A binder for this site faces a problem of mixed chemistry. The target, a transglycosylase SLT domain-containing protein from a Chloroflexota bacterium, presents small nonpolar side chains among charges of both signs. Covering the former sheds water favorably, but covering a charge is costly unless it finds a partner. All structures here are models, and every verdict on binding is a prediction drawn from them rather than a measurement.

Target sequence: MVLAEPRLREVLRAAGWPRSELDNAVTIAFHESRWNPRAINSDDPSGGSYGLFQINGWWKYFGEDEVGERFDPVLAVRPLYNARYALRIWRKSGWKPWSTKRFI

Starting binder, 94 residues: DEEEEKEEEEANEIIKEYLPDFDKRGRRKMMAAFLEAGVDVFSDEGKKVLKAILKQYRKDPTEESLRKVLKKFGFSEAKQEKVIKNIFAVIESR

Structure prediction before any mutation:
């Protein structure tokens, strides 16, 4: 079920996104998933892209080394989990992993 | 939240019914296998696919038999192969 923007902002705040980045995160999530937490793009050869921020299955394998926690694809379609994991990535690398950063 | 846990439990019960020898970790790996192949096993439609495939696997555990089921759901050949590959990877890793 696609989120309305106010609900998405609640999720981002609950996930811990800094206030200064909320507008950016809303914009990135729009261009990644159209705010659909159940979006799955299986055409990606590296293991799929999941949820609000279209987190790549690569993070299932490399997430522990990169951000201290493996990405769990069973939880990936849960809005809060996805937003929290995206925040872990953002804290390490900023928006660099998201080509959709061109829209912010 | 409670709805997300309920959806996971519904998928878990389907897998448990058709693959009773799988433990909880194996059942979660099976959920992930479908998700990675683009089948949302937490949706009503994805649960129908999950049930149909596991039922067929119990009856005839061959790639060809599973491919026939996936074709009926209208999946592309690439998606059929990804679902099949992922399912057997979980089964063989046990």
């Amino acid at each position: 079920m696609v989120l309305a923007e106010p609900r998405l902002r609640e999720v981002l705040r609950a996930a811990g996104w800094p206030r200064s980045e909320l507008d950016n995160a809303v914009t990135i999530a729009f261009h990644e998933s159209r705010w659909n937490p159940r979006a799955i793009n299986s055409d990606d050869p590296s293991g799929g892209s999941y949820g609000l921020f279209q987190i790549n299955g690569w993070w299932k394998y490399f997430g522990e080394d990169e951000v201290g926690e493996r990405f769990d694809p069973v939880l990936a379609v849960r809005p809060l989990y996805n937003a929290r994991y995206a925040l872990r990535i953002w804290r390490k690398s900023g928006w660099k992993p998201w080509s959709t950063k061109r829209f912010i | 939240d409670e709805e997300e846990e309920k959806e996971e439990e519904e998928a878990n019960e389907i897998i448990k019914e058709y693959l009773p020898d799988f433990d909880k970790r194996g059942r979660r790996k099976m959920m992930a296998a479908f998700l990675e192949a683009g089948v949302d096993v937490f949706s009503d439609e994805g649960k129908k696919v999950l049930k149909a495939i596991l039922k067929q696997y119990r009856k005839d555990p061959t790639e060809e038999s599973l491919r026939k089921v996936l074709k009926k759901f209208g999946f592309s050949e690439a998606k059929q192969e990804k679902v099949i590959k992922n399912i057997f990877a979980v089964i063989e890793s046990r």

In the starting model, the binder's first helix lays E4 against target R78, while E7 and E8 form salt bridges with target R38 and R78. On the second helix, R28 pairs with target D72 and E36 with target K60, and M31, A32 and L35 cover target V74, P73 and I40, respectively. In a binder loop, D40 pairs with target R38 and F42 rests on target V77.

## Round 1: E36D and K79E

Introduced into the starting design, E36D and K79E produce a loss in predicted binding. Binder E36 had lain against target Y50 and paired with K60, while binder K79 had no steady contact. The variant cannot be placed reliably on the target, so neither mutation can be singled out, and both are dropped.

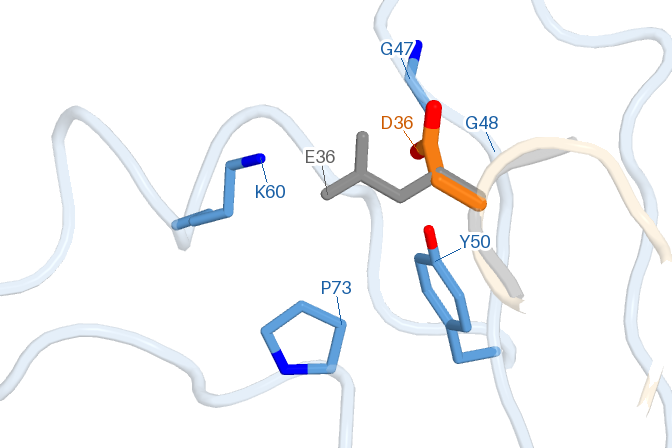
E36D laid onto the earlier pose near target Y50, K60 and P73, with the old side chain gray, the new one orange and target residues blue. Each close-up shows one of several predicted models, with close polar atoms joined by dashes; the text follows the consensus of the predictions, so the two can differ.

## Round 2: A32S and L35M

The mutant carrying A32S and L35M is classed as affinity-enhancing in the prediction. On the second helix, S32 only grazes target P73, where alanine had rested. M35 covers target P73 and V77 instead of leucine's partner, I40, perhaps because an unbranched, flexible chain fits between them. Binder E36 also settles against target K60 and P73, and binder F42 shifts from V77 to V74. The pair shares the credit and is carried forward.

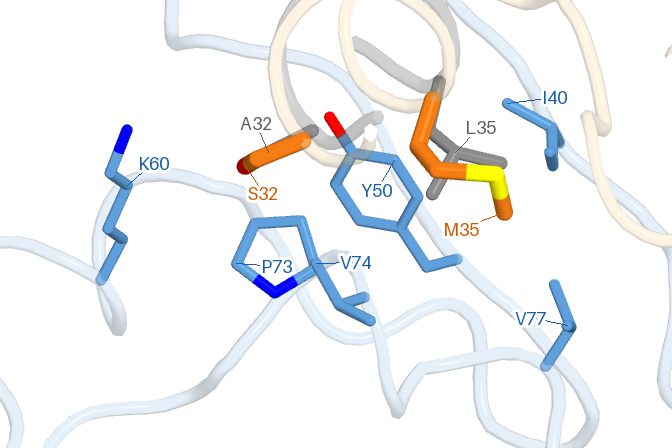
L35M and A32S near target I40, P73, V74 and V77.

## Round 3: E36D

With E36D in place, the binder is predicted to outbind the best design so far. Aspartate keeps the salt bridge to target K60 and the contact with P73, and a backbone hydrogen bond with target Y50 appears. Being one carbon shorter, it may let the helix sit closer. Binder M31 loses its contact with target V74, and binder K82 its hydrogen bond to the S42 backbone, yet the trade is favorable and D36 stays.

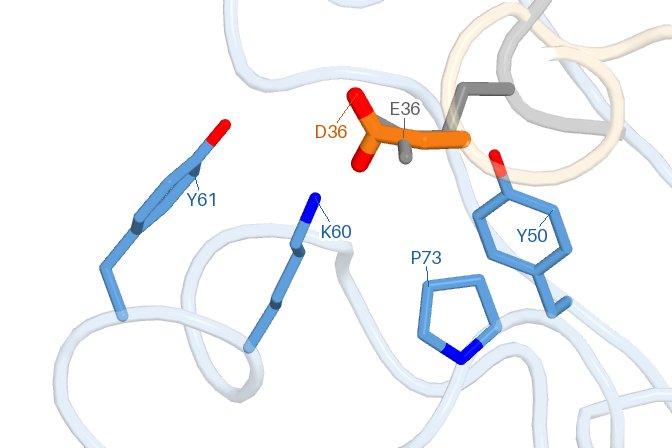
E36D near target Y50, K60 and P73.

## Round 4: R28M and K79Q

Together, R28M and K79Q greatly destabilize the modelled complex. Binder R28 had paired with target D72 and leaned on V74, and binder K79, on the fifth helix, had by now formed a hydrogen bond with target S42. Both replacements remove a positive charge, and methionine cannot form the salt bridge. No dependable binding geometry emerges, and the pair is discarded.

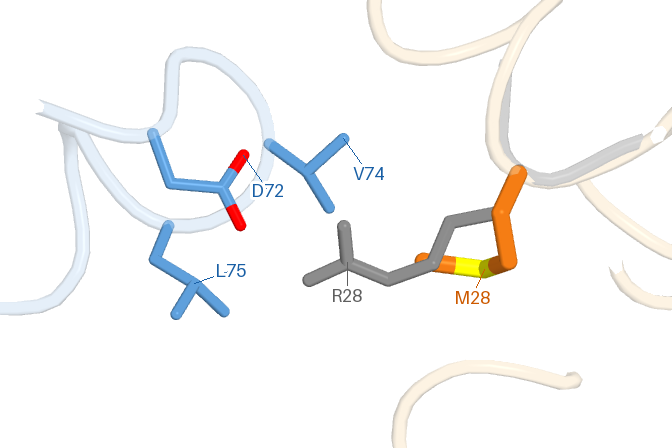
R28M laid onto the earlier pose near target D72, V74 and L75.

## Round 5: K6R and R94Q

The binder is changed by K6R and R94Q, and predicted binding improves. Neither position, one in the first helix and one at the chain's end, touches the target steadily before or after. The contacts do not explain the gain, but both mutations are kept.

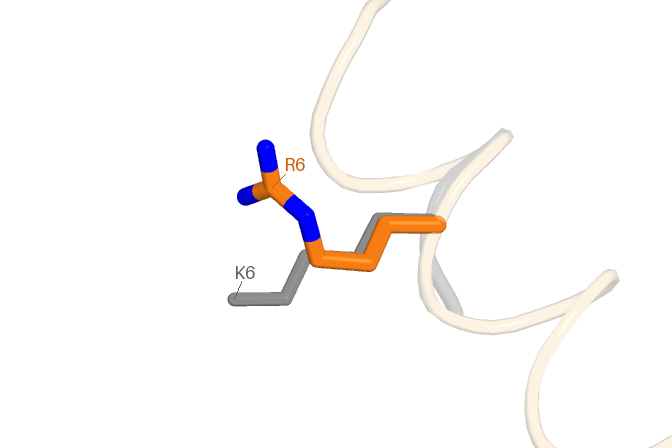
K6R, with no target residue close enough to be drawn.

## Round 6: E7D, R28Y, D36L and F42P

Introducing E7D, R28Y, D36L and F42P produces a large loss in computed binding. Binder positions 7, 28 and 36 give up salt bridges to target R38, D72 and K60. Proline at 42 loses both the contact with target V74 and a backbone hydrogen bond with R38.

The binder adopts a different pose, with Y28 against target R102 and F103 and L36 against target F30 and W35. The lost charge pairs may have helped hold it at the original site. All four mutations are rejected.

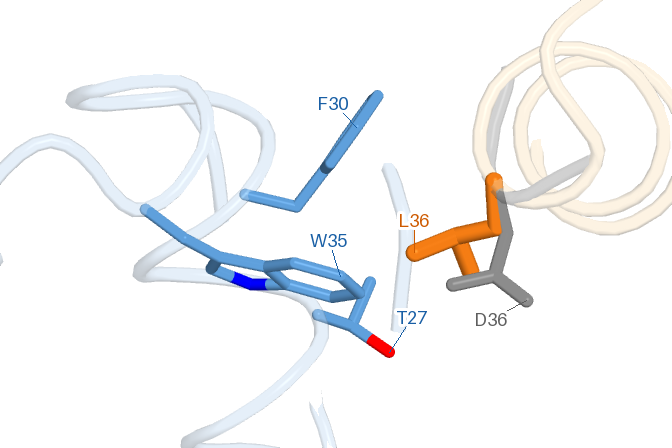
D36L near target T27, F30 and W35, with the old binder laid onto the new pose.

## Round 7: K79E

The K79E mutant is predicted to be strongly affinity-reducing. Binder K79 only brushes target S42, yet with glutamate there the complex has no reliable arrangement. So light a contact hardly accounts for the loss, which suggests that the charge matters. Lysine stays.

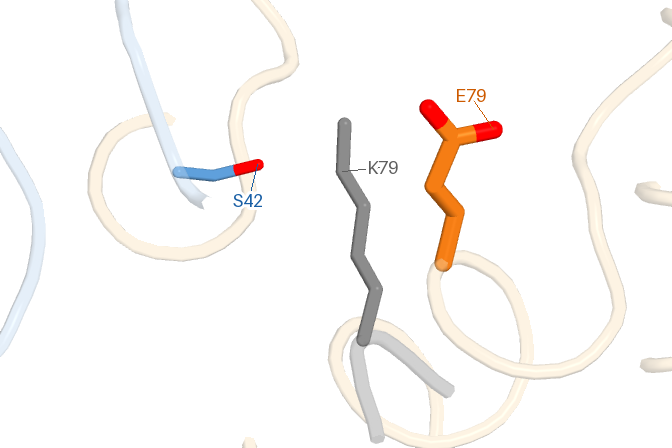
K79E near target S42.

## Round 8: D1S, Y18L, R58K and A78S

With D1S, Y18L, R58K and A78S in place, the binder is expected to outbind the best design so far. These positions lie at the start of the chain and in the first, third and fifth helices. None contacts the target steadily in either form, leaving the gain unexplained. All four are carried forward.

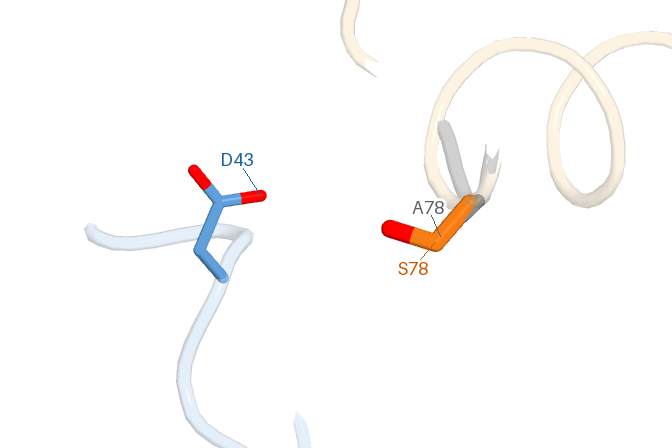
A78S near target D43.

## Round 9: F75V and K79E

The combination of F75V and K79E destabilizes the predicted complex. Binder loop position 75 has no steady target contact. E79 rests against target S42 and hydrogen-bonds to it, and binder K82 regains its bond to that residue's backbone. However, binder D40 leaves target I40, and F42 loses its backbone hydrogen bond with target R38. New hydrogen bonds evidently do not guarantee a better interface, and neither mutation is kept.

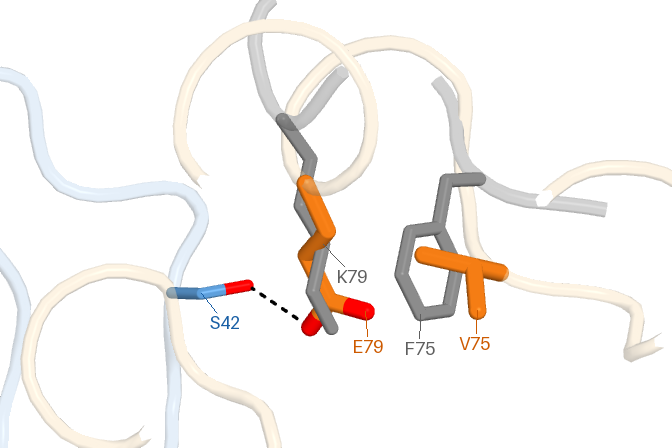
K79E and F75V, with target S42 drawn.

## Round 10: E7D, E8K, S32R and D40F

The binder receives E7D, E8K, S32R and D40F, and severe impairment of predicted binding follows. Binder E7 and D40 had paired with target R38, and E8 with target R78. The mutations shorten one acid, remove another and reverse the charge of the third, while putting bulky arginine close to target P73 and V74. Any of these could contribute, and the model finds no trustworthy placement. The set is dropped.

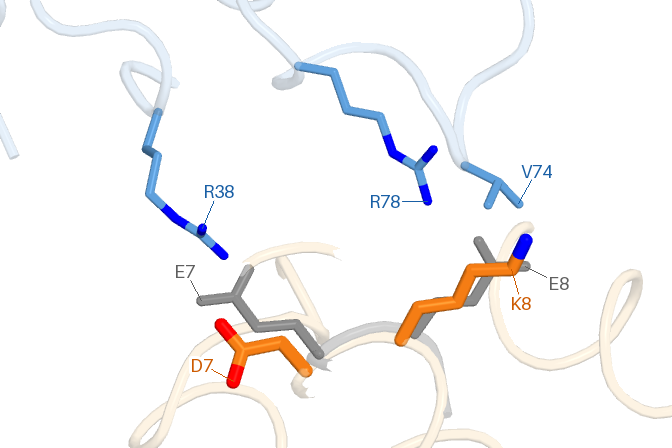
E8K and E7D laid onto the earlier pose near target R38, V74 and R78.

## Round 11: K79E

Introduced alone into the design from round 8, K79E produces a large loss in predicted binding. Where lysine grazed target S42, glutamate now lies close to target D43. Repulsion between the two acids is a plausible cause, whereas lysine would complement that charge even without a salt bridge. K79 is retained.

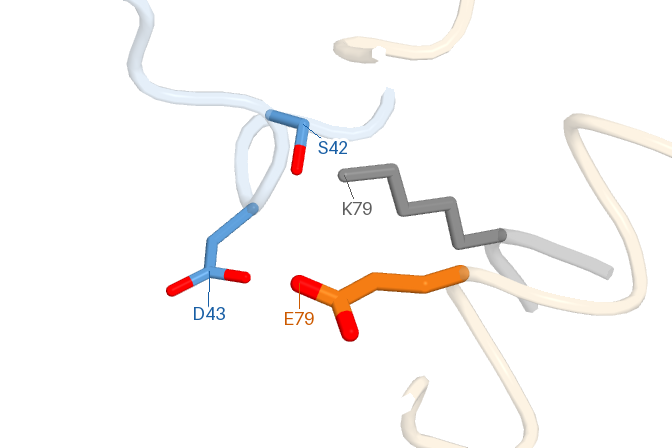
K79E near target S42 and D43.

## Round 12: E92K

The E92K mutant is classed as roughly affinity-neutral in the model. This too is a charge reversal on the binder's fifth helix, but neither residue has a steady target contact. The effect of charge appears to depend on location. The mutation is not adopted.

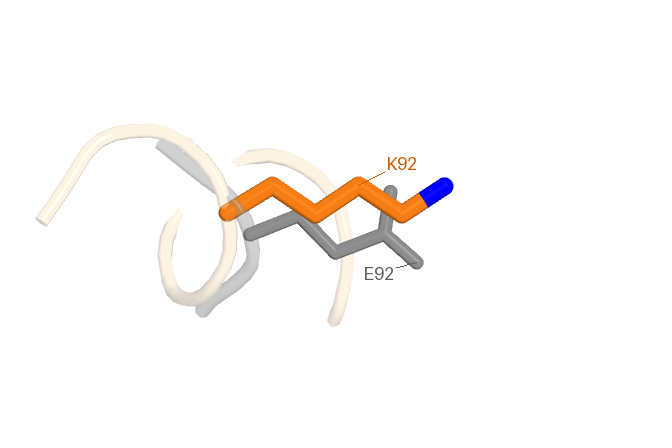
E92K, with no target residue close enough to be drawn.

## Round 13: E4W and K79H

With E4W and K79H in place, the binder is predicted to fall far short of the best design so far. Binder E4 touched only target R78, whereas tryptophan spreads over P37, R38, V77, R78 and P79. H79, like lysine, just skims target S42. The broader contact may fail to repay the loss of an acid beside two arginines, or the mostly neutral histidine may be responsible. Both are discarded.

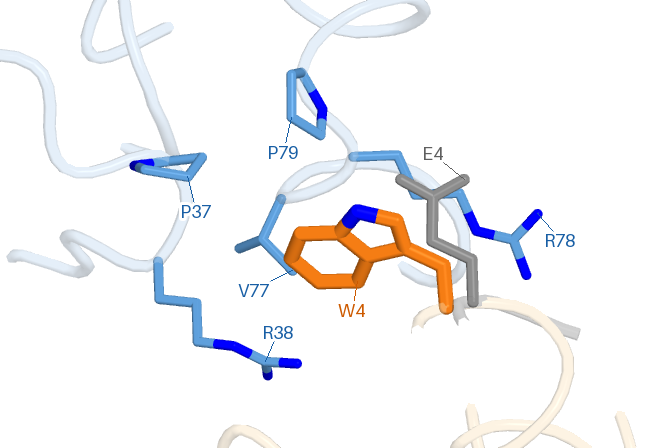
E4W near target P37, R38, V77, R78 and P79.

## Round 14: F75V

On its own, F75V destabilizes the modelled complex. Neither side chain contacts the target steadily, but binder F42 loses its backbone hydrogen bond with target R38, as in round 9. The larger phenylalanine may support the binder's shape from within, so it remains.

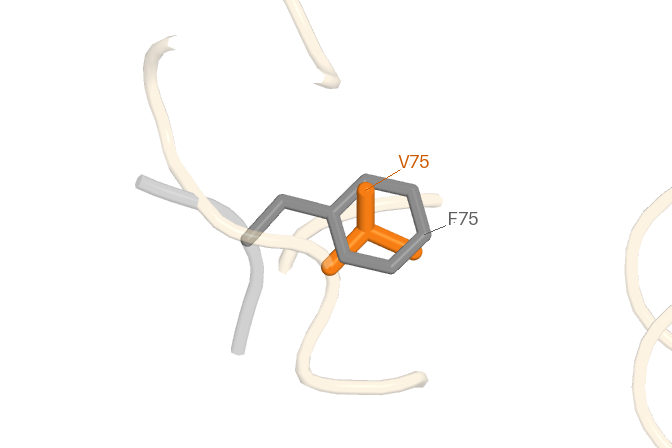
F75V, with no target residue close enough to be drawn.

## Round 15: A11V and K79E

The binder is changed by A11V and K79E, and its computed binding is impaired. Position 11, in the first helix, stays clear of the target, although binder M31 regains contact with target V74. E79 again approaches target D43, consistent with the repulsion inferred earlier. Neither mutation is kept.

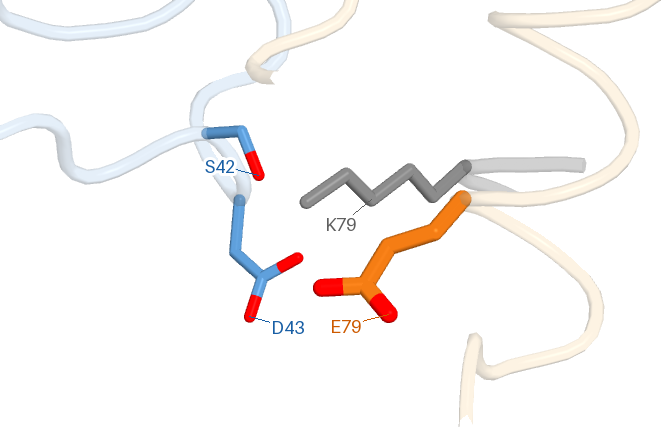
K79E near target S42 and D43.

## Round 16: T62S and K79E

Introducing T62S and K79E produces a steep loss in predicted binding. Binder loop position 62 makes no steady contact, and E79 merely brushes target S42, as lysine did. The contacts offer no explanation, though the result resembles that of K79E alone. The pair is dropped.

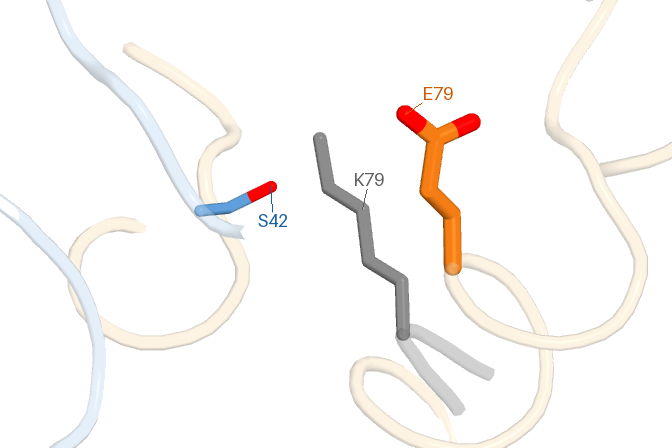
K79E near target S42.

## Round 17: T62S and I91V

The mutant with T62S and I91V is predicted to be about affinity-neutral. Each mutation trims a methyl group from a binder position without steady target contact. T62S seems tolerated, which points to K79E as the likely cause of the previous loss. The best design so far stands.

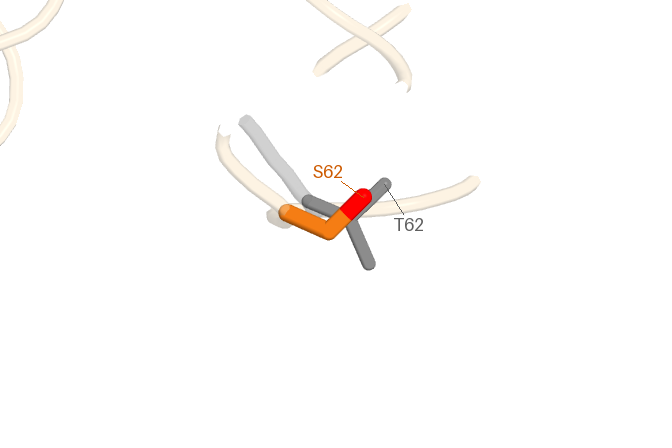
T62S, with no target residue close enough to be drawn.

## Round 18: M31I and M35L

With M31I and M35L in place, the binder is expected to underperform the best design so far by a wide margin. Binder M31 only grazed target V74, but M35 covered target P73 and V77 and shared a backbone hydrogen bond with Y50. The variant has no reliable docked position. Branched chains may fit this surface less well, although leucine did dock in the starting design and the two effects cannot be separated. Both methionines stay.

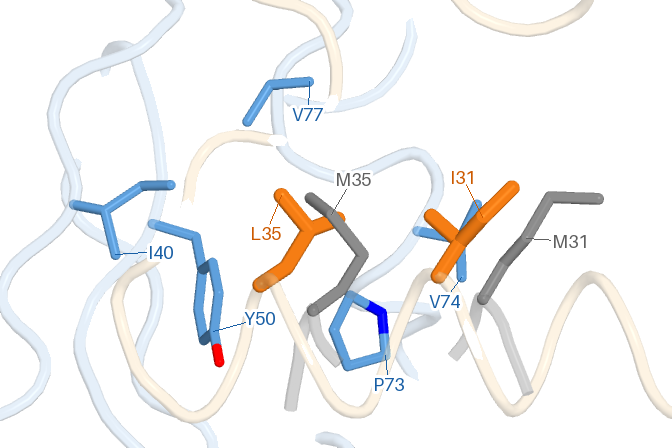
M35L and M31I near target I40, Y50, P73, V74 and V77.

## Round 19: I87V

I87V leaves the predicted complex about as stable as before. This position in the binder's fifth helix has no steady target contact with either side chain, and the mutation is not adopted.

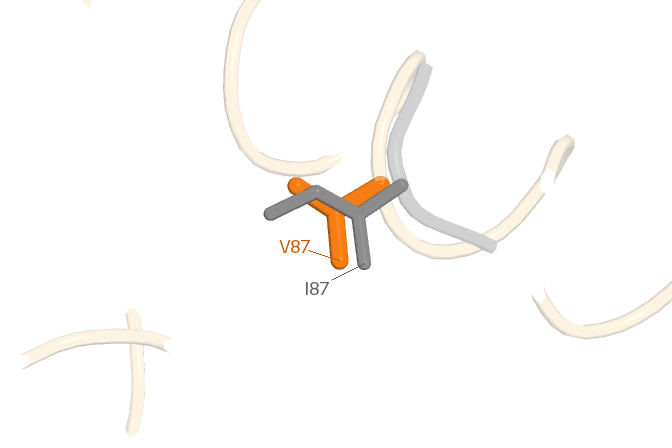
I87V, with no target residue close enough to be drawn.

## What the target asks of a binder

The best design overall comes from round 8 and carries D1S, K6R, Y18L, A32S, L35M, E36D, R58K, A78S and R94Q. Its modelled interface is confident, and it is predicted to bind far better than the starting design.

Final binder: SEEEEREEEEANEIIKELLPDFDKRGRRKMMSAFMDAGVDVFSDEGKKVLKAILKQYKKDPTEESLRKVLKKFGFSESKQEKVIKNIFAVIESQ

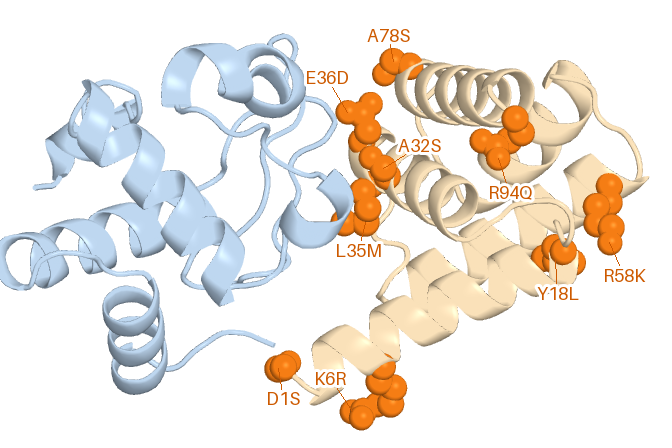
The final complex, with the target pale blue, the binder pale orange and side chains that differ from the start as orange spheres.

The predictions favor a nonpolar center surrounded by matched charges. Binder M35 supplies a flexible chain over target P73 and V77, while F42 and the stem of R28 cover target V74. Binder 35 and 36 make backbone hydrogen bonds with target Y50, and F42 makes one with R38. Around them, the models favor acids at binder 7 and 40 for target R38, acids at 4 and 8 beside target R78, and arginine at 28 for target D72. Most of these preferences rest on combined mutations. Two are isolated directly: aspartate over glutamate at binder 36, facing target K60, and lysine over glutamate at 79, near target S42 and D43.

The computed results argue against an acid at binder 79, against shrinking F75, and against trading paired charges for nonpolar bulk. They also counsel caution with a large residue at 32 or branched ones at 31 and 35, where the favored design has a small serine and two methionines.